Point mutations in a minibinder designed against HypA

The binder covered a surface formed by the N-terminal helix of its target, a neighboring strand near the C-terminus, and a short helix with its adjoining loop. The target was the hydrogenase maturation factor HypA from an unclassified Candidatus Bathyarchaeota organism, and the 94-residue binder met it with three helices and a loop. All structures and outcomes described here were computed rather than measured, and real binding may differ.

Target sequence: MHEWALAEAIVEAVCGYLSKRGVNRVASLKVAVGELQSVDEGILRFAVEELFKGRGVEVSSLVFEKEPAVFRCNSCGRTWRLEDLGIPEDAREAIHFIPEVFHVFTRCPHCGSQDLEIIQGRGVYIGSLEL

Starting binder sequence: GRLQRLLALIMAAMIDDTRRRGERRVERRVRRAYRLFRRGRDTRRAVRQLIRALERYRRALVENLLESEAFRNLNSLVFVTKTIHFARFYLAVN

A model of the two together, with the target as the first chain:
């Protein structure tokens, strides 16, 4: 489900860019995907390839790169990685589905504050696009 | 149920995100849909209002990508697209 939404967003952005230039070929596309997006890369690749195929766009090289999740507590200043969290299982499912709701389910593992932010690992970016 | 709770959380996150980005029109529309949804009487209508607001926002995000150097950062487009997909799923099962 969420892999197809990500694929739709990626393909729409790239196709818009290509359309403006009157081309239908991409030599290389690299996409950085945040760890908190919780995608199965195989499913995401399949979805992206199918959507490009339906649009008549050829992509010679398609690479996905994982951006690790890093958090910071605004109260105590500590940072941590996703594996350092003691999150209840049902909260993990919600975060993996929609990482933008992270702050509702998670507290600083050091001080217990809910005043925290995601430094990296939630986003999706075009790392490079070569025609 | 579970879907209602999750969708309410997603809408709250969208309100917060659009407020931080200065997207005042989108924020107001999502907040209106959120308030209607939380009352519990007409949740399908609230979700349809949400979808309409987000489809409009999504179109504007795509147009900005075509017109600007913001092409590389897909965060808002991804969040909006995922929310629309979830909202449509909600309507299909409720």
């Amino acid at each position: 489900m969420h892999e197809w939404a990500l694929a739709e967003a990626i393909v729409e952005a790239v196709c818009g860019y290509l359309s403006k230039r009157g081309v239908n070929r991409v030599a290389s596309l690299k996409v950085a995907v945040g760890e908190l997006q919780s995608v199965d890369e195989g499913i995401l690749r399949f979805a992206v390839e199918e959507l490009f195929k339906g649009r008549g766009v050829e992509v010679s090289s398609l690479v996905f790169e994982k951006e690790p999740a890093v958090f910071r507590c605004n109260s105590c200043g500590r940072t941590w990685r996703l594996e350092d969290l003691g999150i209840p299982e049902d909260a993990r499912e919600a975060i993996h589905f929609i990482p933008e709701v992270f702050h509702v389910f998670t507290r600083c593992p050091h001080c217990g504050s809910q005043d925290l932010e995601i430094i990296q690992g939630r986003g999706v970016y075009i790392g490079s696009l070569e025609l | 149920g579970r879907l209602q709770r999750l969708l309410a959380l997603i809408m709250a996150a969208m309100i917060d995100d659009t407020r931080r980005r200065g997207e005042r029109r989108v924020e107001r529309r999502v907040r209106r849909a959120y308030r209607l949804f939380r009352r519990g009487r007409d949740t399908r209508r609230a979700v349809r209002q949400l979808i309409r607001a987000l489809e409009r926002y999504r179109r504007a995000l795509v147009e900005n990508l075509l017109e600007s150097e913001a092409f590389r950062n897909l965060n808002s487009l991804v969040f909006v697209t995922k929310t629309i997909h979830f909202a449509r799923f909600y309507l299909a099962v409720n």

Each design added one binder mutation to the running best, which at first was the starting sequence.

The L74R design was predicted to bind the target far less strongly than the running best. In the binder loop, L74 had rested against target I10, A13, V124 and I126, with its backbone hydrogen-bonded to V124. The arginine variant could not be placed reliably on the target, so its contacts were unknown. A long, charged side chain was probably a poor match for this nonpolar site between helix and strand.

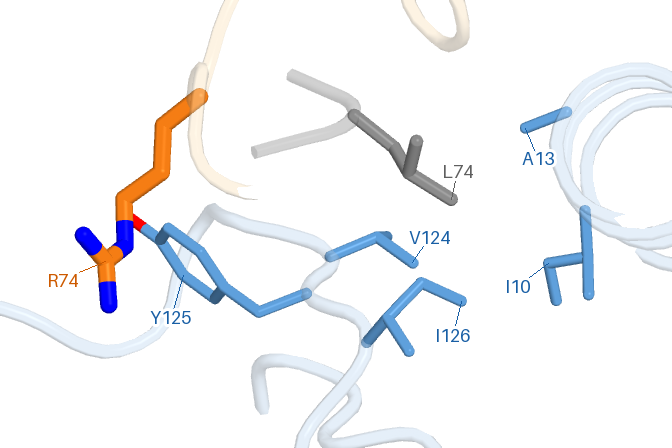
L74R overlaid on the earlier pose near target I10, A13, V124 and I126, with the old side chain in gray, the new one in orange and target residues in blue. In every panel, a dashed line is a polar contact in that particular model; some don't hold up in repeat predictions, and the text doesn't count them.

For N73V, the prediction was that binding went down. Binder N73, in the same loop, had lain against target Y125, whereas valine made no consistent contact. Its neighbors also gave up interactions: R72 lost a hydrogen bond to the target I126 backbone, L74 its contact with target A13, and N75 its hydrogen bond to Y125. Valine, which branches close to the backbone, may have disturbed the fit of the loop along the strand.

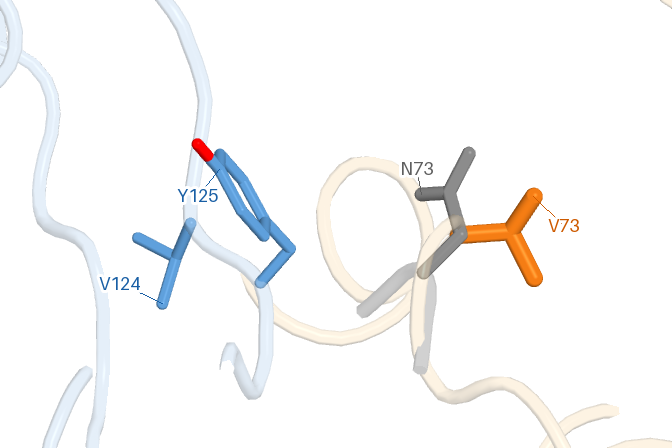
N73V beside target V124 and Y125.

In the V62K design, predicted recognition of the target was much poorer than in the running best. V62, on the binder's third helix, had only grazed target E12, while lysine lay against it and formed a salt bridge. Elsewhere, binder R72 lost its hydrogen bond to the target G127 backbone, and binder K82 parted from target L6. The longer side chain may have shifted the interface, although these changes did not clearly explain so large a decline.

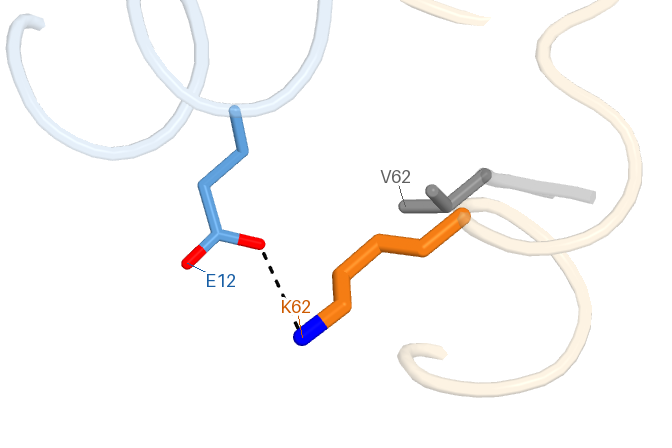
V62K beside target E12.

R58Q was computed to be neutral for binding. Binder R58, also on the third helix, had formed salt bridges with target E8 and E12, and glutamine kept only a marginal contact with E8. These charge pairs apparently contributed little overall, as is common when water competes for them.

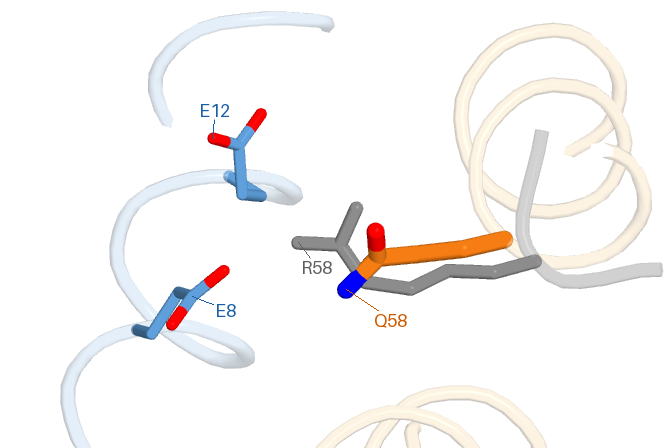
R58Q near target E8 and E12.

Between L66A and the running best, the predicted advantage in binding went to the variant. L66, late in the binder's third helix, had sat against target G16, with a backbone hydrogen bond to target K20. Alanine instead touched K20 and made a backbone hydrogen bond to target R21, while binder L77 gained contact with target A13. The smaller side chain may have let the helices settle together more comfortably. L66A was carried forward in the new running best.

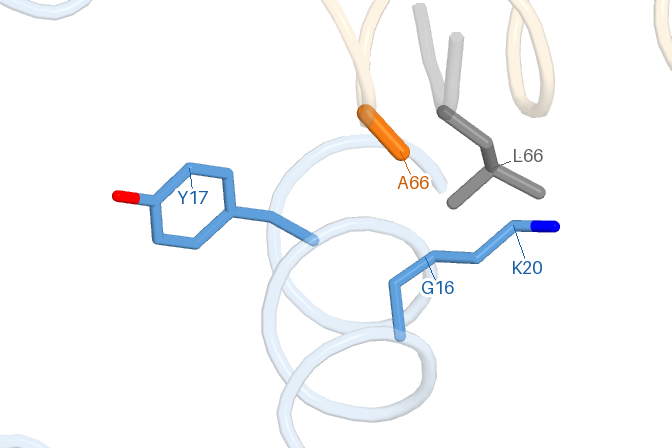
L66A near target G16, Y17 and K20.

The L77D design was expected to bind less strongly than the running best. L77, in the binder's fourth helix, had covered target A9 and A13, but aspartate scarcely reached A9. Binder R72 also lost its hydrogen bond to the target G127 backbone. The alanines offered a carboxylate no partner, so losing their nonpolar cover was the likely cost.

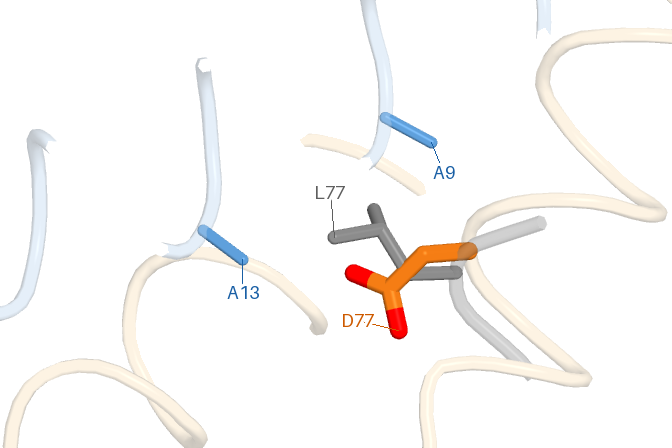
L77D near target A9 and A13.

For A70D, predicted binding was flat. Neither alanine nor aspartate at this position in the binder loop engaged the target consistently, which probably explained why the charge was tolerated. Nearby, binder A66 traded its backbone hydrogen bond to target R21 for contact with target G16.

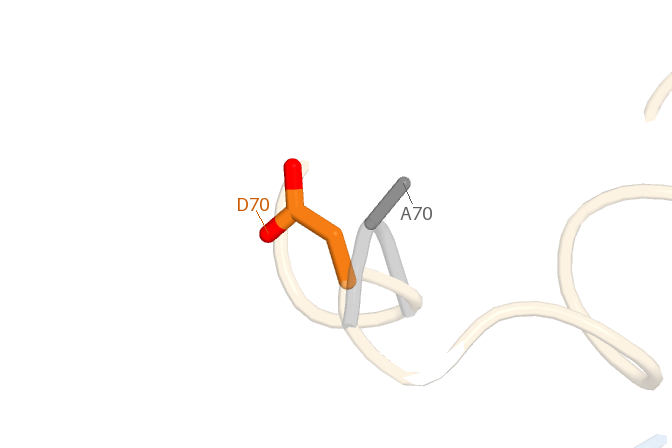
A70D, with no target residue close enough to be drawn.

In the G1S design, modelled recognition of the target was about equal to that of the running best. The binder's first residue had no lasting contact with the target as either glycine or serine. Binder R58 gained a salt bridge with target E12 and binder A66 touched target G16, with no evident benefit.

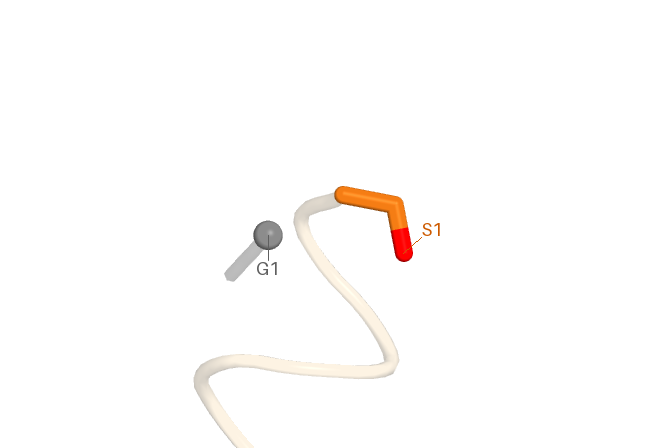
G1S, with no target residue near enough to appear.

L9R was predicted to be neutral for binding. In the running best, L9 on the binder's first helix only brushed target V101 and V104, and arginine made no regular contact. Small gains appeared elsewhere, including binder I10 against target F97 and a salt bridge between binder E69 and target R21. The position seemed peripheral enough to accept a charge.

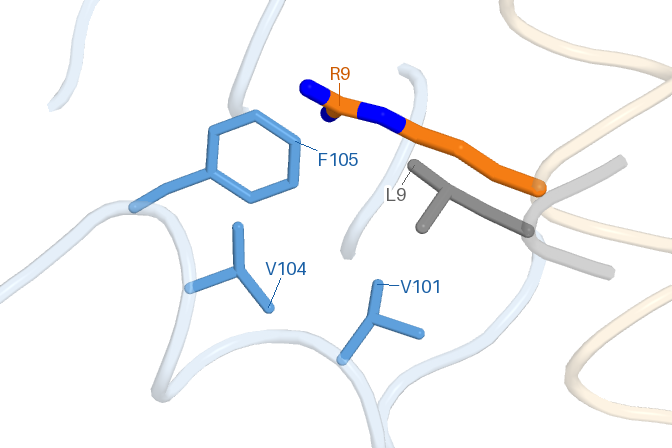
L9R near target V101, V104 and F105.

When H85K was set against the running best, predicted binding favored the running best. H85, on the binder's fourth helix, had lain against target A5 and hydrogen-bonded to target E8. Lysine touched both and formed a salt bridge with E8, and binder V78 gained contact with target A9. However, binder V62 and T81 lost their contacts with target E12 and E8, respectively. The compact histidine ring may have seated the helix better than a flexible lysine. As with V62K, a new salt bridge to this acidic patch brought no net gain.

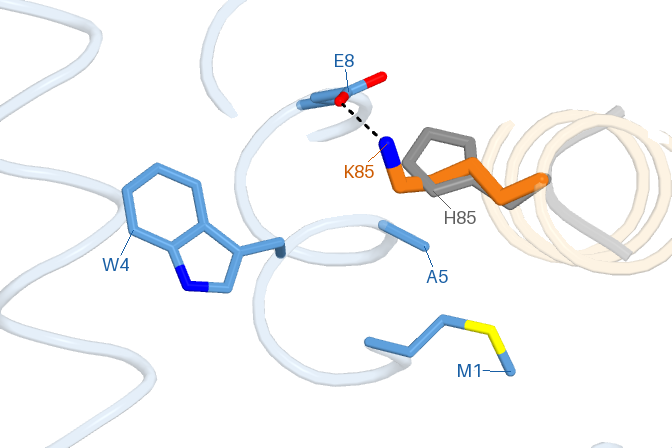
H85K near target M1, W4, A5 and E8.

The V78L design was predicted to bind far less strongly than the running best. Binder V78, on the fourth helix, had nestled against target L6 and V124, and leucine contacted the same residues. Binder V62 lost contact with target E12 and binder A66 gained contact with target G16, but the contacts alone did not account for the drop. One possibility was that the site had too little room for a longer side chain.

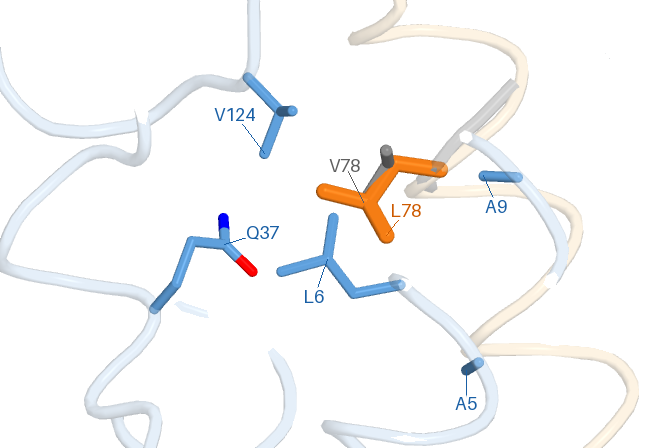
V78L among target A5, L6, A9, Q37 and V124.

For N73D, the computed result was essentially unchanged binding. Aspartate in the binder loop lay against target Y125 just as asparagine had. Together with N73V, this suggested that the position suited a small polar side chain shaped like asparagine, with or without a negative charge.

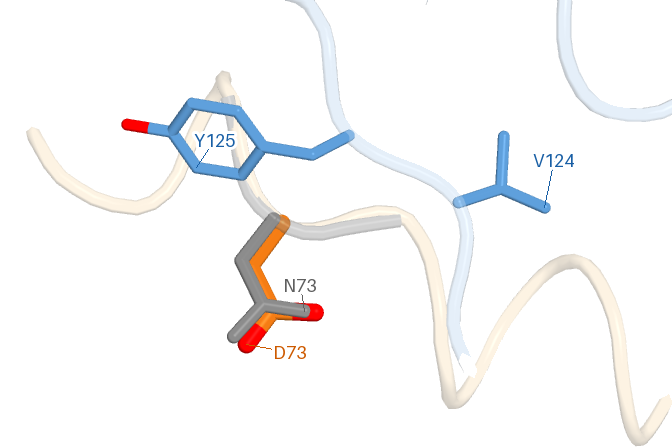
N73D beside target V124 and Y125.

In the R72V design, predicted recognition of the target roughly matched that of the running best. R72, in the binder loop, had leaned on target I126 and hydrogen-bonded to the target G127 backbone. Valine lost these interactions but preserved the backbone-to-backbone hydrogen bond with I126. The arginine side chain thus appeared dispensable while the main chain stayed paired with the strand.

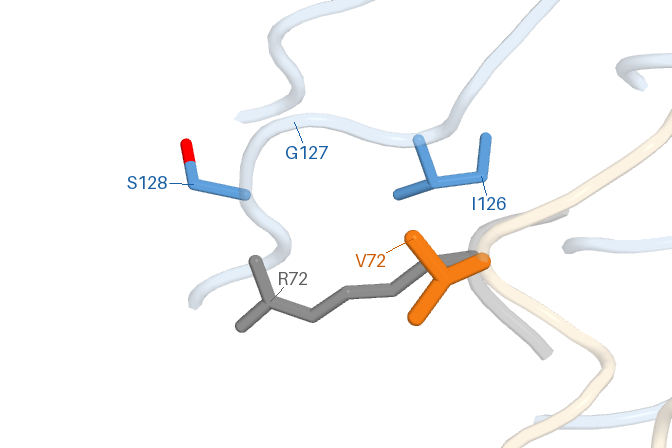
R72V beside target I126, G127 and S128.

R2L was expected to be neutral for binding. R2, on the binder's first helix, had formed a salt bridge with target E93 in the starting design, but in the running best it only skimmed target D90. Leucine had no stable contact, so there was apparently little to lose.

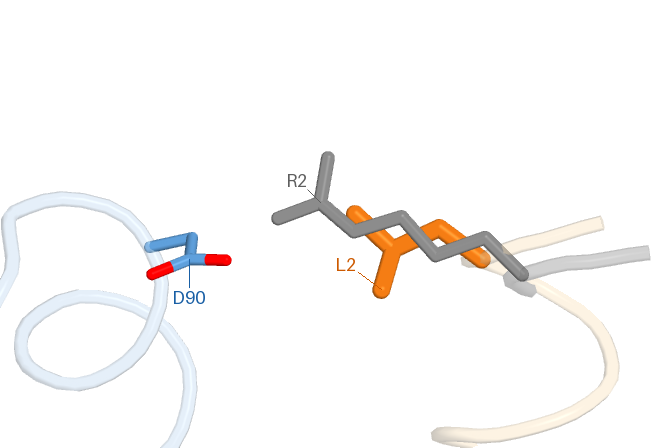
R2L near target D90.

In the comparison of R72M with the running best, the variant held the predicted advantage in binding. Methionine kept the backbone pairing and side-chain contact with target I126 and, in place of arginine's hydrogen bond to G127, reached target A13 and Y17. Binder F71 withdrew from target Y17, I126 and L129, while binder S68 gained a backbone hydrogen bond to target R21. Since valine had given no gain, nonpolar character alone seemed insufficient, and the length and flexibility of methionine probably let it fill the groove between helix and strand. R72M joined L66A in the new running best.

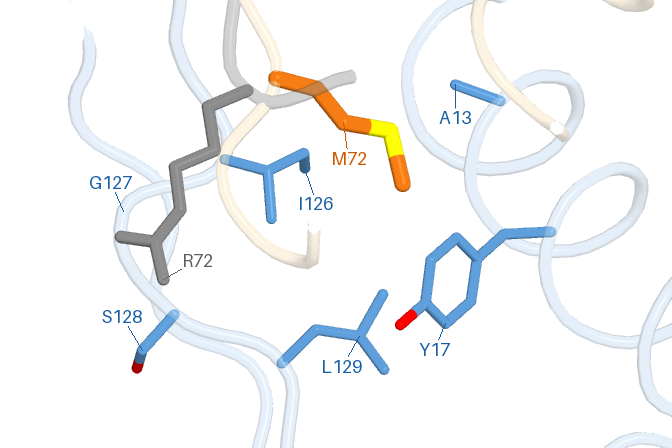
R72M among target A13, Y17, I126, G127 and L129.

The F71N design was predicted to bind about as strongly as the running best. With M72 in the groove, binder F71 had rested only on target G127, and asparagine made glancing contact with I126 and G127. Binder A70 gained contact with target Y17, while binder K82 lost contact with target L6. The aromatic ring seemed to matter little in this arrangement of the loop.

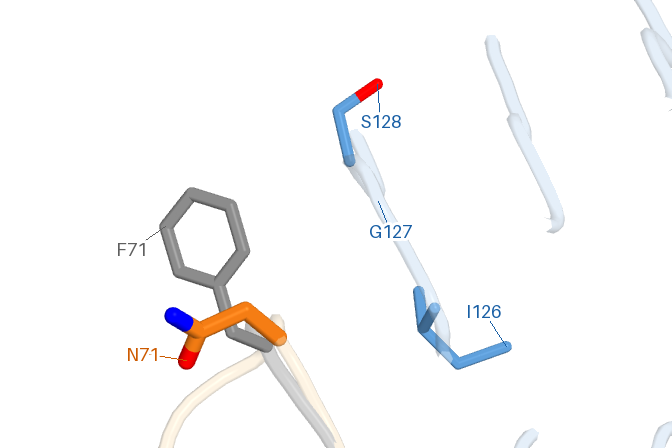
F71N beside target I126, G127 and S128.

For E67P, predicted binding was down. E67, at the end of the binder's third helix, had lain against target K20 and formed a salt bridge with it, whereas proline did not engage the target. Binder A66 and S68 lost their backbone hydrogen bonds to target R21, and A66 left target G16. New contacts, including a backbone hydrogen bond from binder E63 to K20, did not compensate. Proline removed the charge and probably also reshaped the helix end, and the two effects could not be separated.

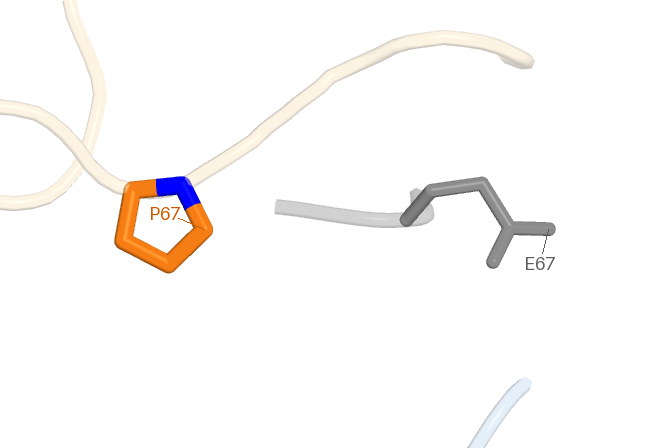
E67P, with the old binder overlaid on the new pose and no target residue close enough to be drawn.

In the F71I design, computed recognition of the target was on a par with the running best. Isoleucine gave up the contact of binder F71 with target G127 and only just reached I126, and binder K82 again lost contact with target L6. Like F71N, this pointed to a tolerant position once M72 was present.

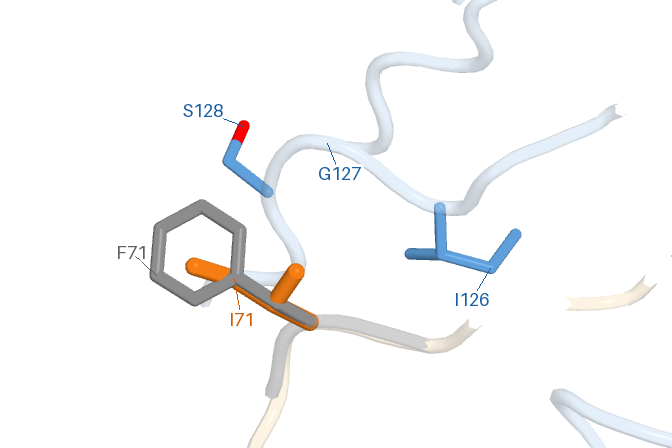
F71I beside target I126, G127 and S128.

The best design overall carried L66A and R72M. It was predicted to bind far better than the starting design, and its interface was modelled with confidence.

Final binder sequence: GRLQRLLALIMAAMIDDTRRRGERRVERRVRRAYRLFRRGRDTRRAVRQLIRALERYRRALVENLAESEAFMNLNSLVFVTKTIHFARFYLAVN

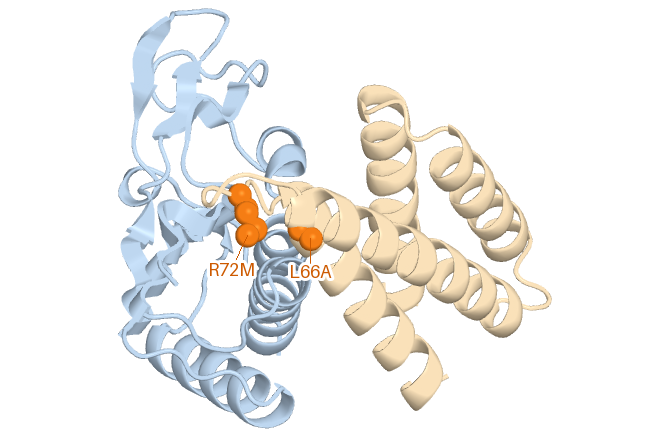
The final complex, with the target in pale blue, the binder in pale orange and the side chains changed from the start as orange spheres.

Taken together, the predictions favored a binder that paired its loop backbone with target V124 and I126 and covered the adjacent helix with nonpolar side chains of suitable size. These were leucine at binder position 74 against target I10, V124 and I126, leucine at 77 over target A9 and A13, valine at 78 against target L6 and V124, and a long, flexible methionine at 72 reaching target A13 and Y17. Around this core, they favored alanine at 66 near target G16, asparagine or aspartate at 73 beside target Y125, glutamate at 67 opposite target K20, and histidine at 85 beside target E8. Binder K82 and N75 also hydrogen-bonded to target Q37 and Y125, respectively, but were not varied.

Binder positions 1, 2, 9, 58 and 70 tolerated the substitutions tried, as did 71 alongside M72. The predictions argued against charge at 74 or 77, the larger leucine at 78, valine at 73, proline at 67, and lysine at 62 or 85, even where it formed a salt bridge with the target.